# A minibinder against a Bacteroidota thioredoxin domain-containing protein

The target was a thioredoxin domain-containing protein from Bacteroidota.

Target sequence: MKKFSLFALIYLVVVTSSAQTQLPSVQLSTLKGETISSTALLNDKVPVVISFWSTICKPCIEELNAFKDQWAKWQKEVNFQLVAVSTDDARSVARVRGFAASREWPFTILLDKNQDFKRALNVNSIPQLYIIGTDGKIVYSHIGYTPGSETKVLEVLKGL

Starting minibinder: QVTEEDLYYYFLYFEKYYEYYDEYDYLFYQYLRFYDYFYKQNGGSAENDPDLQDMLRLLMRVAEEGPENFDFDELDAALAKLIDKYLAQ

Modelled complex:
């Protein structure tokens, strides 16, 4: 049986004013299999860009590559973290690691293996991105990616 | 009978035109990139690395069968061995 029979994205495009205003507390995994709390992302006291992706999501990977391409420039302009949260299941950990390594992605990769973070943030389609302020509040979000739209993320970060 | 040379041409073609391919072809291209990365980590040779040779053989099968017809769990297992060897923690 082919595991990719449902490769088509099932979209329920939900444009929400999210009821969630704070970063939810869930358990995530590092690429080495260590468990960390999502609230630990606030420990460095800089804004956090959270990008939900998967290894089968072409536009997700395009967005992350765009962040990689801008990385050196943006790091000079504003102090922030980027955390790419994979929604791939536990069987795909090698693939997630392969993407990060072969593309030399400089940002943090975490795994939402049980999809608890995805559910807590009402992520119903990917790519979906959040910017979290230093106080843990969600200050920006968007769904989807088109080339160039990543520049809005920098604009928001500069206004914090 | 897909050859290593055929895979090289697939890799070059995908690298130029990947934005126009469906999800299966795009995913196949990613495994070609994974192989290329580890191949280079081994000095640009699969000689004397059976894990690279195994990955190459699987990639030739994907090209022959079509990526939409291939069970990528086999590729993920081969990839995990390369990760453990070349990206030791």
């Amino acid at each position: 049986m082919k595991k990719f029979s449902l490769f088509a994205l099932i979209y329920l495009v939900v444009v929400t004013s999210s009821a969630q205003t704070q970063l939810p507390s869930v358990q995530l995994s590092t690429l080495k299999g260590e468990t960390i709390s999502s609230t630990a992302l606030l420990n460095d006291k800089v804004p956090v860009v959270i990008s939900f992706w998967s290894t089968i999501c072409k536009p997700c990977i395009e967005e992350l590559n765009a962040f990689k391409d801008q990385w050196a420039k943006w790091q000079k302009e504003v102090n922030f973290q980027l955390v790419a949260v994979s929604t791939d299941d536990a069987r795909s950990v090698a693939r997630v690691r392969g993407f990060a390594a072969s593309r030399e992605w400089p940002f943090t990769i975490l795994l939402d293996k049980n999809q608890d973070f995805k559910r807590a943030l009402n992520v119903n389609s990917i790519p979906q991105l959040y910017i979290i302020g230093t106080d843990g509040k969600i200050v920006y979000s968007h769904i989807g990616y088109t080339p160039g739209s990543e520049t809005k993320v920098l604009e928001v970060l500069k206004g914090l | 009978q897909v050859t290593e040379e055929d895979l090289y041409y697939y890799f070059l073609y995908f690298e130029k035109y990947y934005e126009y391919y469906d999800e299966y072809d795009y995913l196949f291209y990613q495994y070609l990139r994974f192989y290329d990365y580890f191949y280079k980590q081994n000095g640009g040779s699969a000689e004397n690395d059976p894990d690279l040779q195994d990955m190459l053989r699987l990639l030739m099968r994907v090209a022959e069968e079509g990526p939409e017809n291939f069970d990528f769990d086999e590729l993920d297992a081969a990839l995990a061995k390369l990760i453990d060897k070349y990206l030791a923690q």

All structures and binding effects described here were predicted by computation rather than measured experimentally.

## The binder's second and fourth helices

The first design made the swap L79F in the binder's fourth helix, where leucine had rested against target Ala94. Predicted binding was greatly reduced relative to the parent sequence, meaning the best design so far. The phenylalanine reached target Ala94, Arg95 and Gly98, and binder Leu27 met Arg95. Despite the added contact, a rigid ring may have been too bulky so close to the target helix.

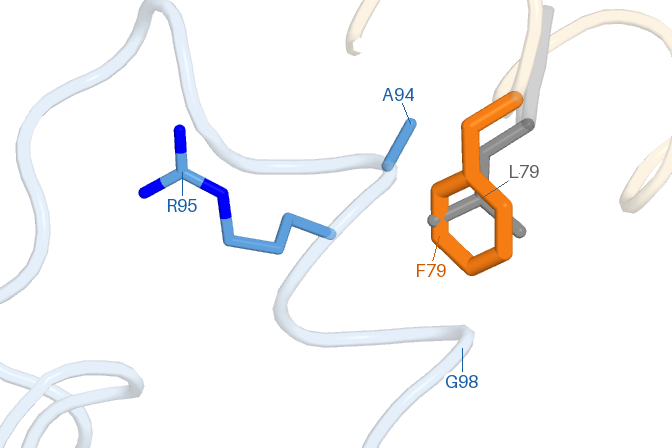
L79F beside target Ala94, Arg95 and Gly98, with the old side chain gray, the new one orange and target residues blue. Each close-up shows one of several predicted models, with close polar atoms joined by dashes; the text follows the consensus of the predictions, so the two can differ.

Y24W replaced a second-helix tyrosine that had no stable contact with the target. Predicted binding was essentially unchanged. Tryptophan found no steady partner either. The backbone hydrogen bonds from binder Tyr18 and Glu19 to target Lys58 disappeared, suggesting that they contributed little.

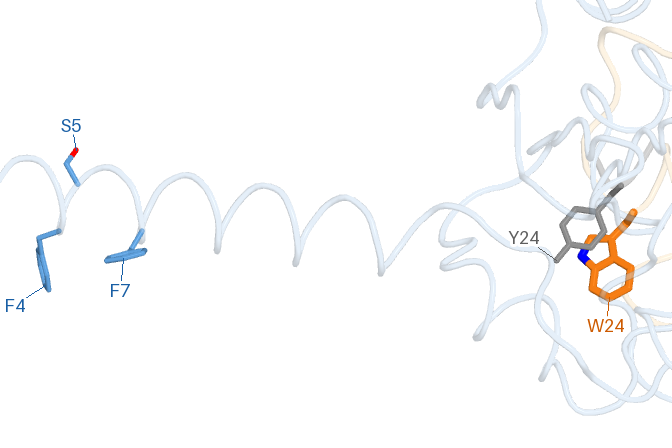
Y24W with target Phe4, Ser5 and Phe7.

The next design paired Y26L, at a tyrosine lying against target Lys58, with D76N, at an aspartate that formed a salt bridge with target Arg95. Predicted affinity decreased sharply. Leucine still touched Lys58, while asparagine hydrogen-bonded to the backbone of target Arg91. Binder Leu27 met Arg95, and binder Asp84 paired with target Arg97. Losing the ring or the charge could have been responsible, but neither swap was tested alone.

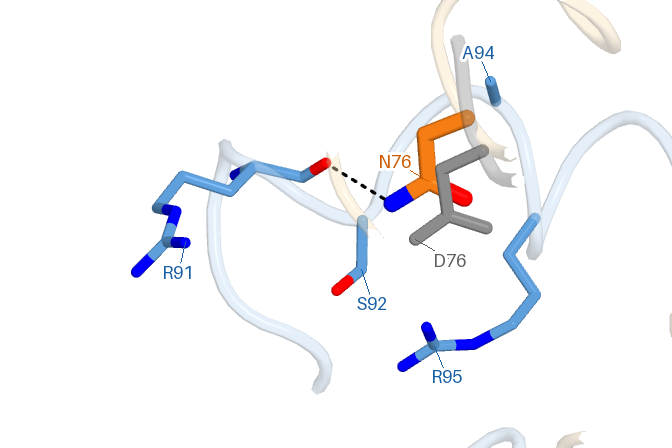
D76N with target Arg91, Ser92, Ala94 and Arg95.

I83M changed a fourth-helix isoleucine that sat against target Ala94 and Arg97. Predicted binding was weaker. Methionine kept Arg97 but exchanged Ala94 for Gly98; binder Asp84 bridged to Arg97, and binder Glu19 lost its bond to target Lys58. The flexible chain probably fitted this surface less snugly than branched isoleucine.

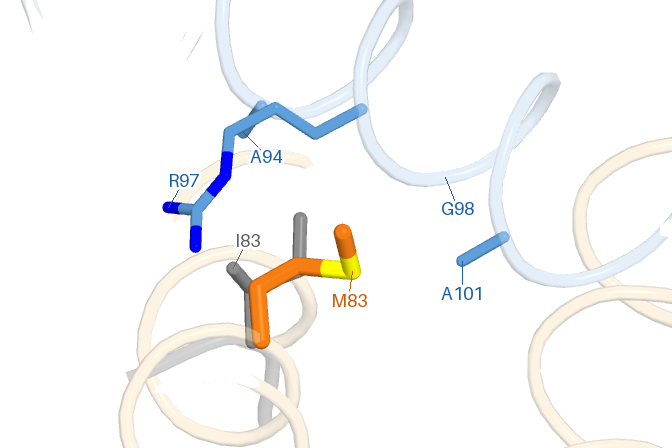
I83M with target Ala94, Arg97, Gly98 and Ala101.

## Facing target Lys58 and the helix around Arg95

One design combined Y26E, Y37H and L79F, whose original residues had touched target Lys58, Ala101 and Ser102, and Ala94, respectively. The combination was predicted to be severely damaging. The binder could not be placed reliably on the target. L79F had been harmful alone and may have sufficed, leaving the other swaps' effects unknown.

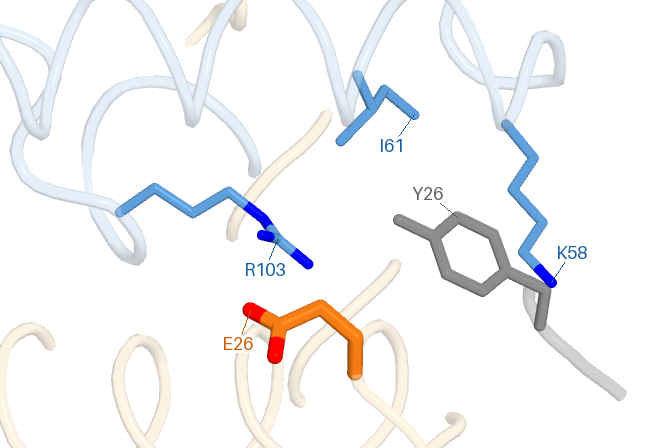
Y26E near target Lys58, Ile61 and Arg103, with the variant overlaid on the parent's pose.

Q30K, Y37F and L79Y came next. Binder Gln30 had touched target Phe99 and hydrogen-bonded to Arg103, binder Tyr37 had covered Ala101 and Ser102, and binder Leu79 had met Ala94. Predicted binding was far weaker, and no dependable complex emerged. Lysine beside an arginine could have brought repulsion, and a ring at position 79 could again have caused crowding.

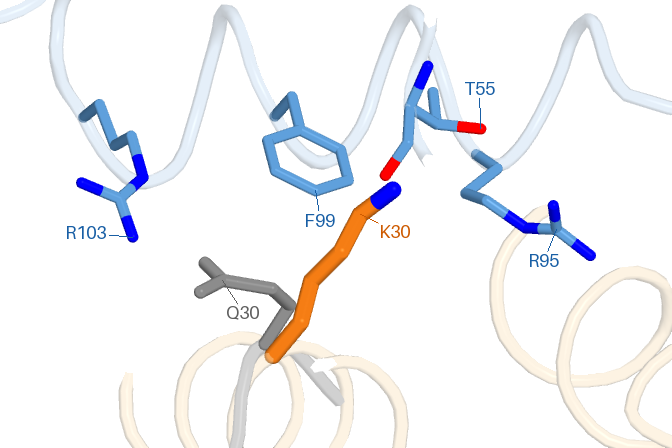
Q30K near target Thr55, Arg95, Phe99 and Arg103, superimposed on the parent's pose.

Another design joined Y26E, D76N and L79Y, at positions that had contacted target Lys58, Arg95 and Ala94, respectively. Predicted affinity fell steeply. The binding arrangement was uncertain, so no new contacts could be trusted. Each swap had already appeared in a poorly performing combination, and their effects remained inseparable.

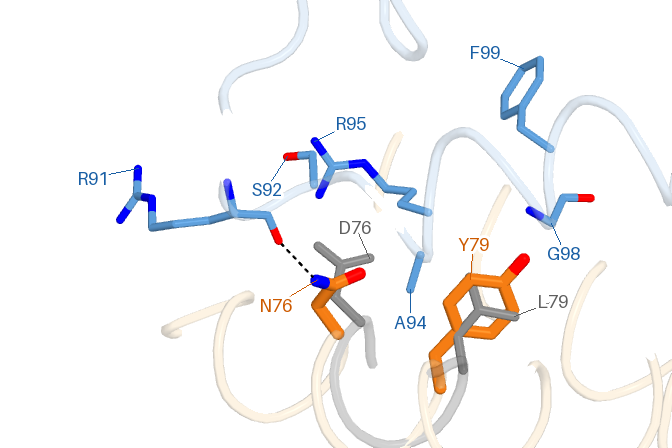
L79Y and D76N with target Arg91, Ser92, Ala94, Arg95, Gly98 and Phe99.

Y24V, at the tyrosine without a steady partner, accompanied D76K, at the aspartate paired with target Arg95. Predicted binding was greatly reduced, with no well-defined placement of the binder. The charge reversal was the likelier cause, since it put a positive side chain near target arginines, although valine might also have destabilized its helix.

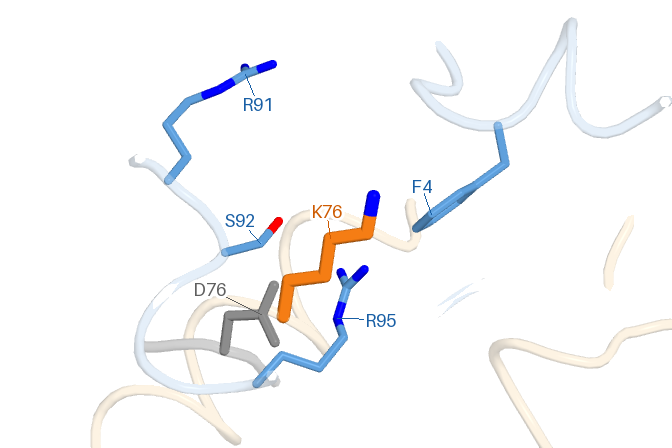
D76K near target Phe4, Arg91, Ser92 and Arg95, overlaid on the parent's pose.

## Around the rim of the interface

E19Y altered a first-helix residue whose backbone bonded to target Lys58, while Q30N shortened the glutamine touching target Phe99 and Arg103. The pair was predicted to be tolerated, with no clear gain. Both positions kept their contacts. A backbone bond needs no particular side chain, and asparagine retains glutamine's amide, which probably explained the similarity.

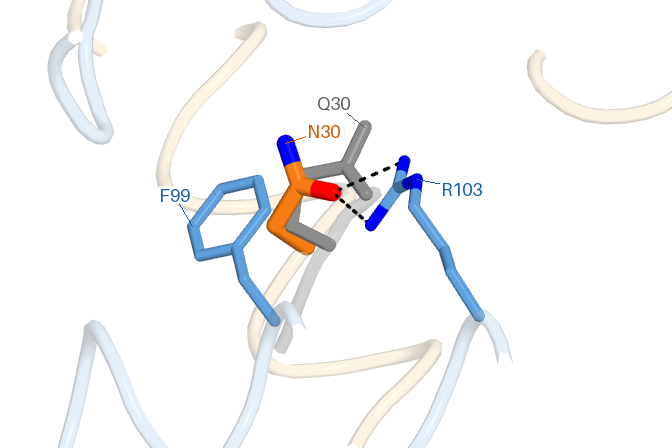
Q30N with target Phe99 and Arg103.

Y37I replaced the second-helix ring lying across target Ala101 and Ser102. Predicted affinity decreased. Isoleucine reached only Ser102, and binder Arg33 lost its close contact with target Arg103. Elsewhere, binder Leu27 met target Arg95, and binder Asp73 and Asp84 formed salt bridges with Arg91 and Arg97. These apparently could not compensate for the broad aromatic face.

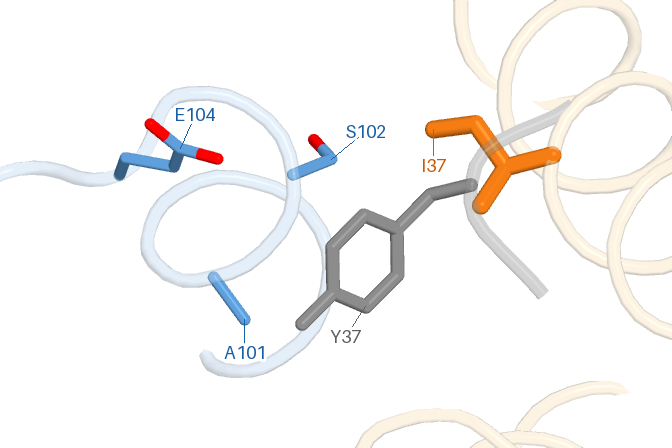
Y37I with target Ala101, Ser102 and Glu104.

D73Q neutralized a fourth-helix aspartate with no consistent target contact. Predicted binding was about the same. Glutamine only grazed target Arg91, as would suit a peripheral position. Binder Asp84 paired with target Arg97, while the backbone bonds from binder Tyr18 and Glu19 to Lys58 were lost.

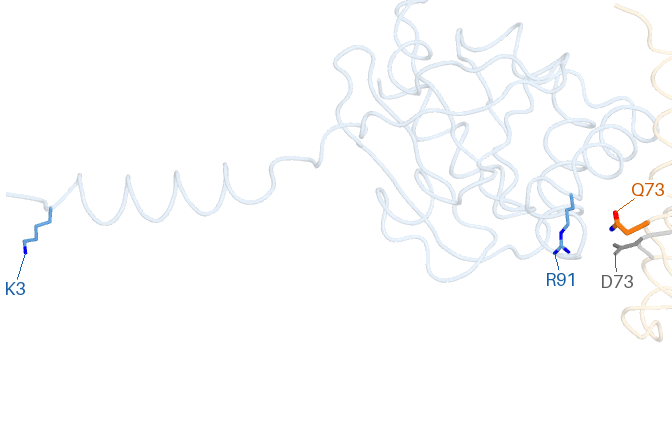
D73Q with target Lys3 and Arg91.

A further design carried R33Y, L79K and Q89W. Binder Arg33 had pressed against the like-charged target Arg103, Leu79 against target Ala94, and the terminal Gln89 against target Lys32. Together the swaps were predicted to be highly damaging, and the model gave no trustworthy complex. A lysine in a nonpolar contact near target Arg95 was a plausible, though unproven, cause.

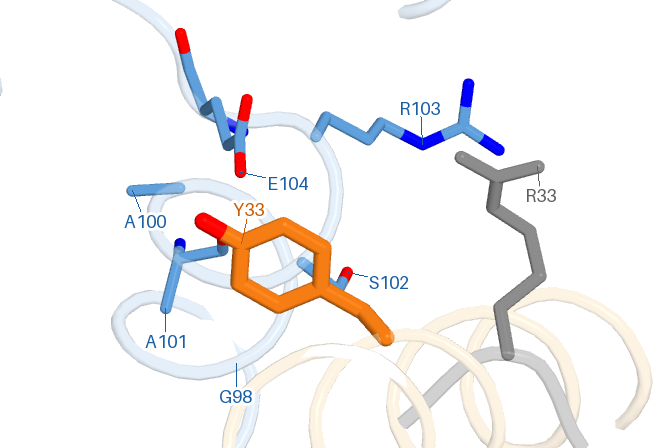
R33Y near target Gly98, Ala101, Ser102 and Arg103, superimposed on the parent's pose.

E23F and I83Y introduced rings where binder Glu23 had brushed target Ile56 and binder Ile83 had met Ala94 and Arg97. Predicted binding was much weaker, and the binder's position was unresolved. Given the earlier methionine result, position 83 may have needed isoleucine's compact shape, but E23F could also have contributed.

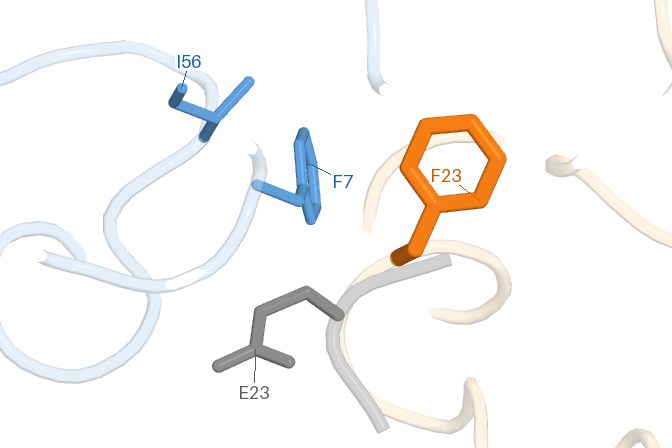
E23F near target Phe7 and Ile56, overlaid on the parent's pose.

## Beside the target's arginines

A80E lengthened a fourth-helix alanine that made only glancing contact with target Ala94. Predicted binding was improved, and this design became the parent sequence. Glutamate lay along Ala94 and Arg97 and formed a salt bridge with the latter, so it probably supplied both packing and complementary charge.

Elsewhere, binder Tyr26 hydrogen-bonded to the backbone of target Thr55, Tyr37 bonded to target Glu104, and Leu27 touched target Arg95. Binder Arg33 no longer pressed on Arg103, Ile83 left Ala94, and Asp76 lost its bridge to Arg95, which therefore seemed dispensable.

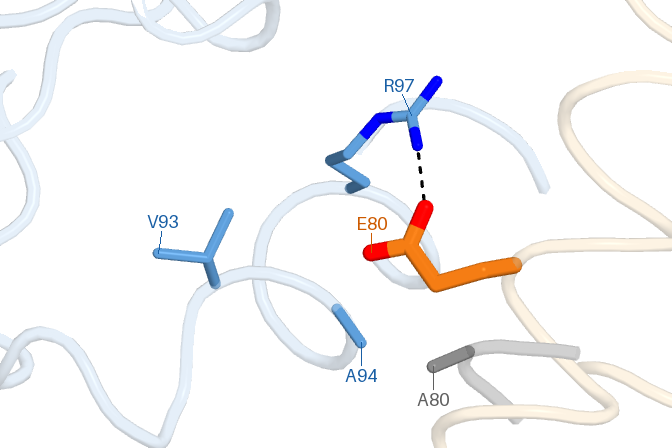
A80E with target Val93, Ala94 and Arg97.

With Glu80 retained, the following design added L27I, R33Q and E74A. Binder Leu27 had touched target Arg95, Arg33 had remained near target Arg103, and Glu74 had lacked a steady partner. Predicted affinity increased, and all three swaps were carried forward. Isoleucine kept the Arg95 contact, Gln33 hydrogen-bonded to Arg103, and Ala74 stayed clear of the target.

Binder Gln30 traded its Arg103 bond for bonds to Arg95 and the Thr55 backbone, which binder Tyr26 released. Relief of charge repulsion at position 33 was a reasonable explanation, although no design isolated it.

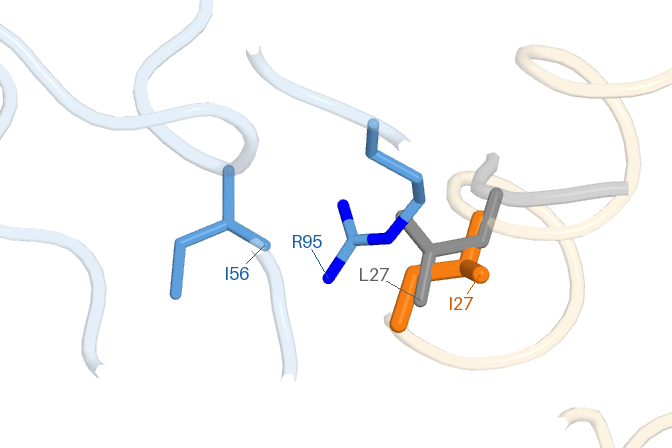
L27I with target Ile56 and Arg95.

## The binder's loops

Y21L and D49N were made in this new parent sequence, where binder Tyr21 had skimmed target Lys58 and Asp49 had no lasting contact. Predicted binding was stronger, and both swaps were kept. Neither new residue touched the target consistently, so the contacts did not explain the gain.

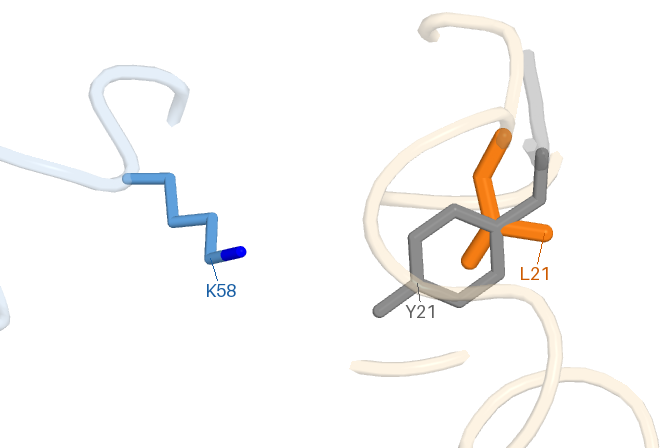
Y21L with target Lys58.

## The complex as a whole

The best design overall carried Y21L, L27I, R33Q, D49N, E74A and A80E. Its predicted binding was far stronger than that of the starting minibinder, and its interface was modelled with confidence.

Final minibinder: QVTEEDLYYYFLYFEKYYEYLDEYDYIFYQYLQFYDYFYKQNGGSAENNPDLQDMLRLLMRVAEEGPENFDFDALDAALEKLIDKYLAQ

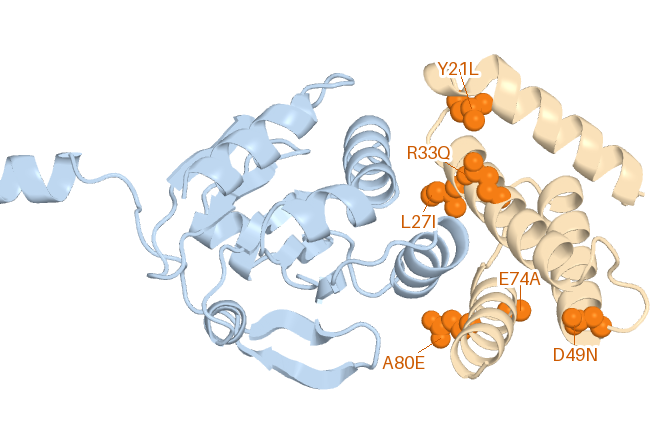
The final complex, with the target pale blue, the binder pale orange and side chains differing from the start as orange spheres.

The predictions favored a binder whose second and fourth helices fitted closely against the target from Ala94 to Glu104. On the second helix, aromatic Phe34 covered target Arg95, Gly98 and Phe99, while Ile27 and Tyr31 also lay against Arg95; positions 31 and 34 were never varied. Position 37 preferred tyrosine to isoleucine, its ring spanning Ala101 and Ser102 and its hydroxyl suited to bonding with Glu104. The amide of binder Gln30 linked target Thr55 and Arg95, while binder Glu23 and Tyr26 rested on Ile56.

On the fourth helix, the predictions favored branched aliphatic side chains, Leu79 against target Ala94 and Ile83 against Arg97, with acidic residues alongside. Glu80, paired with Arg97, had the clearest support. Binder Asp84 shared that partner, though its bridge had also appeared without any predicted gain, and binder Asp76 ended up against Ala94.

The predictions argued against a ring at position 79, methionine at 83 and isoleucine at 37. More tentatively, because those swaps came in combinations, they disfavored positive charge at binder positions 30, 33, 76 and 79, facing the target's arginines.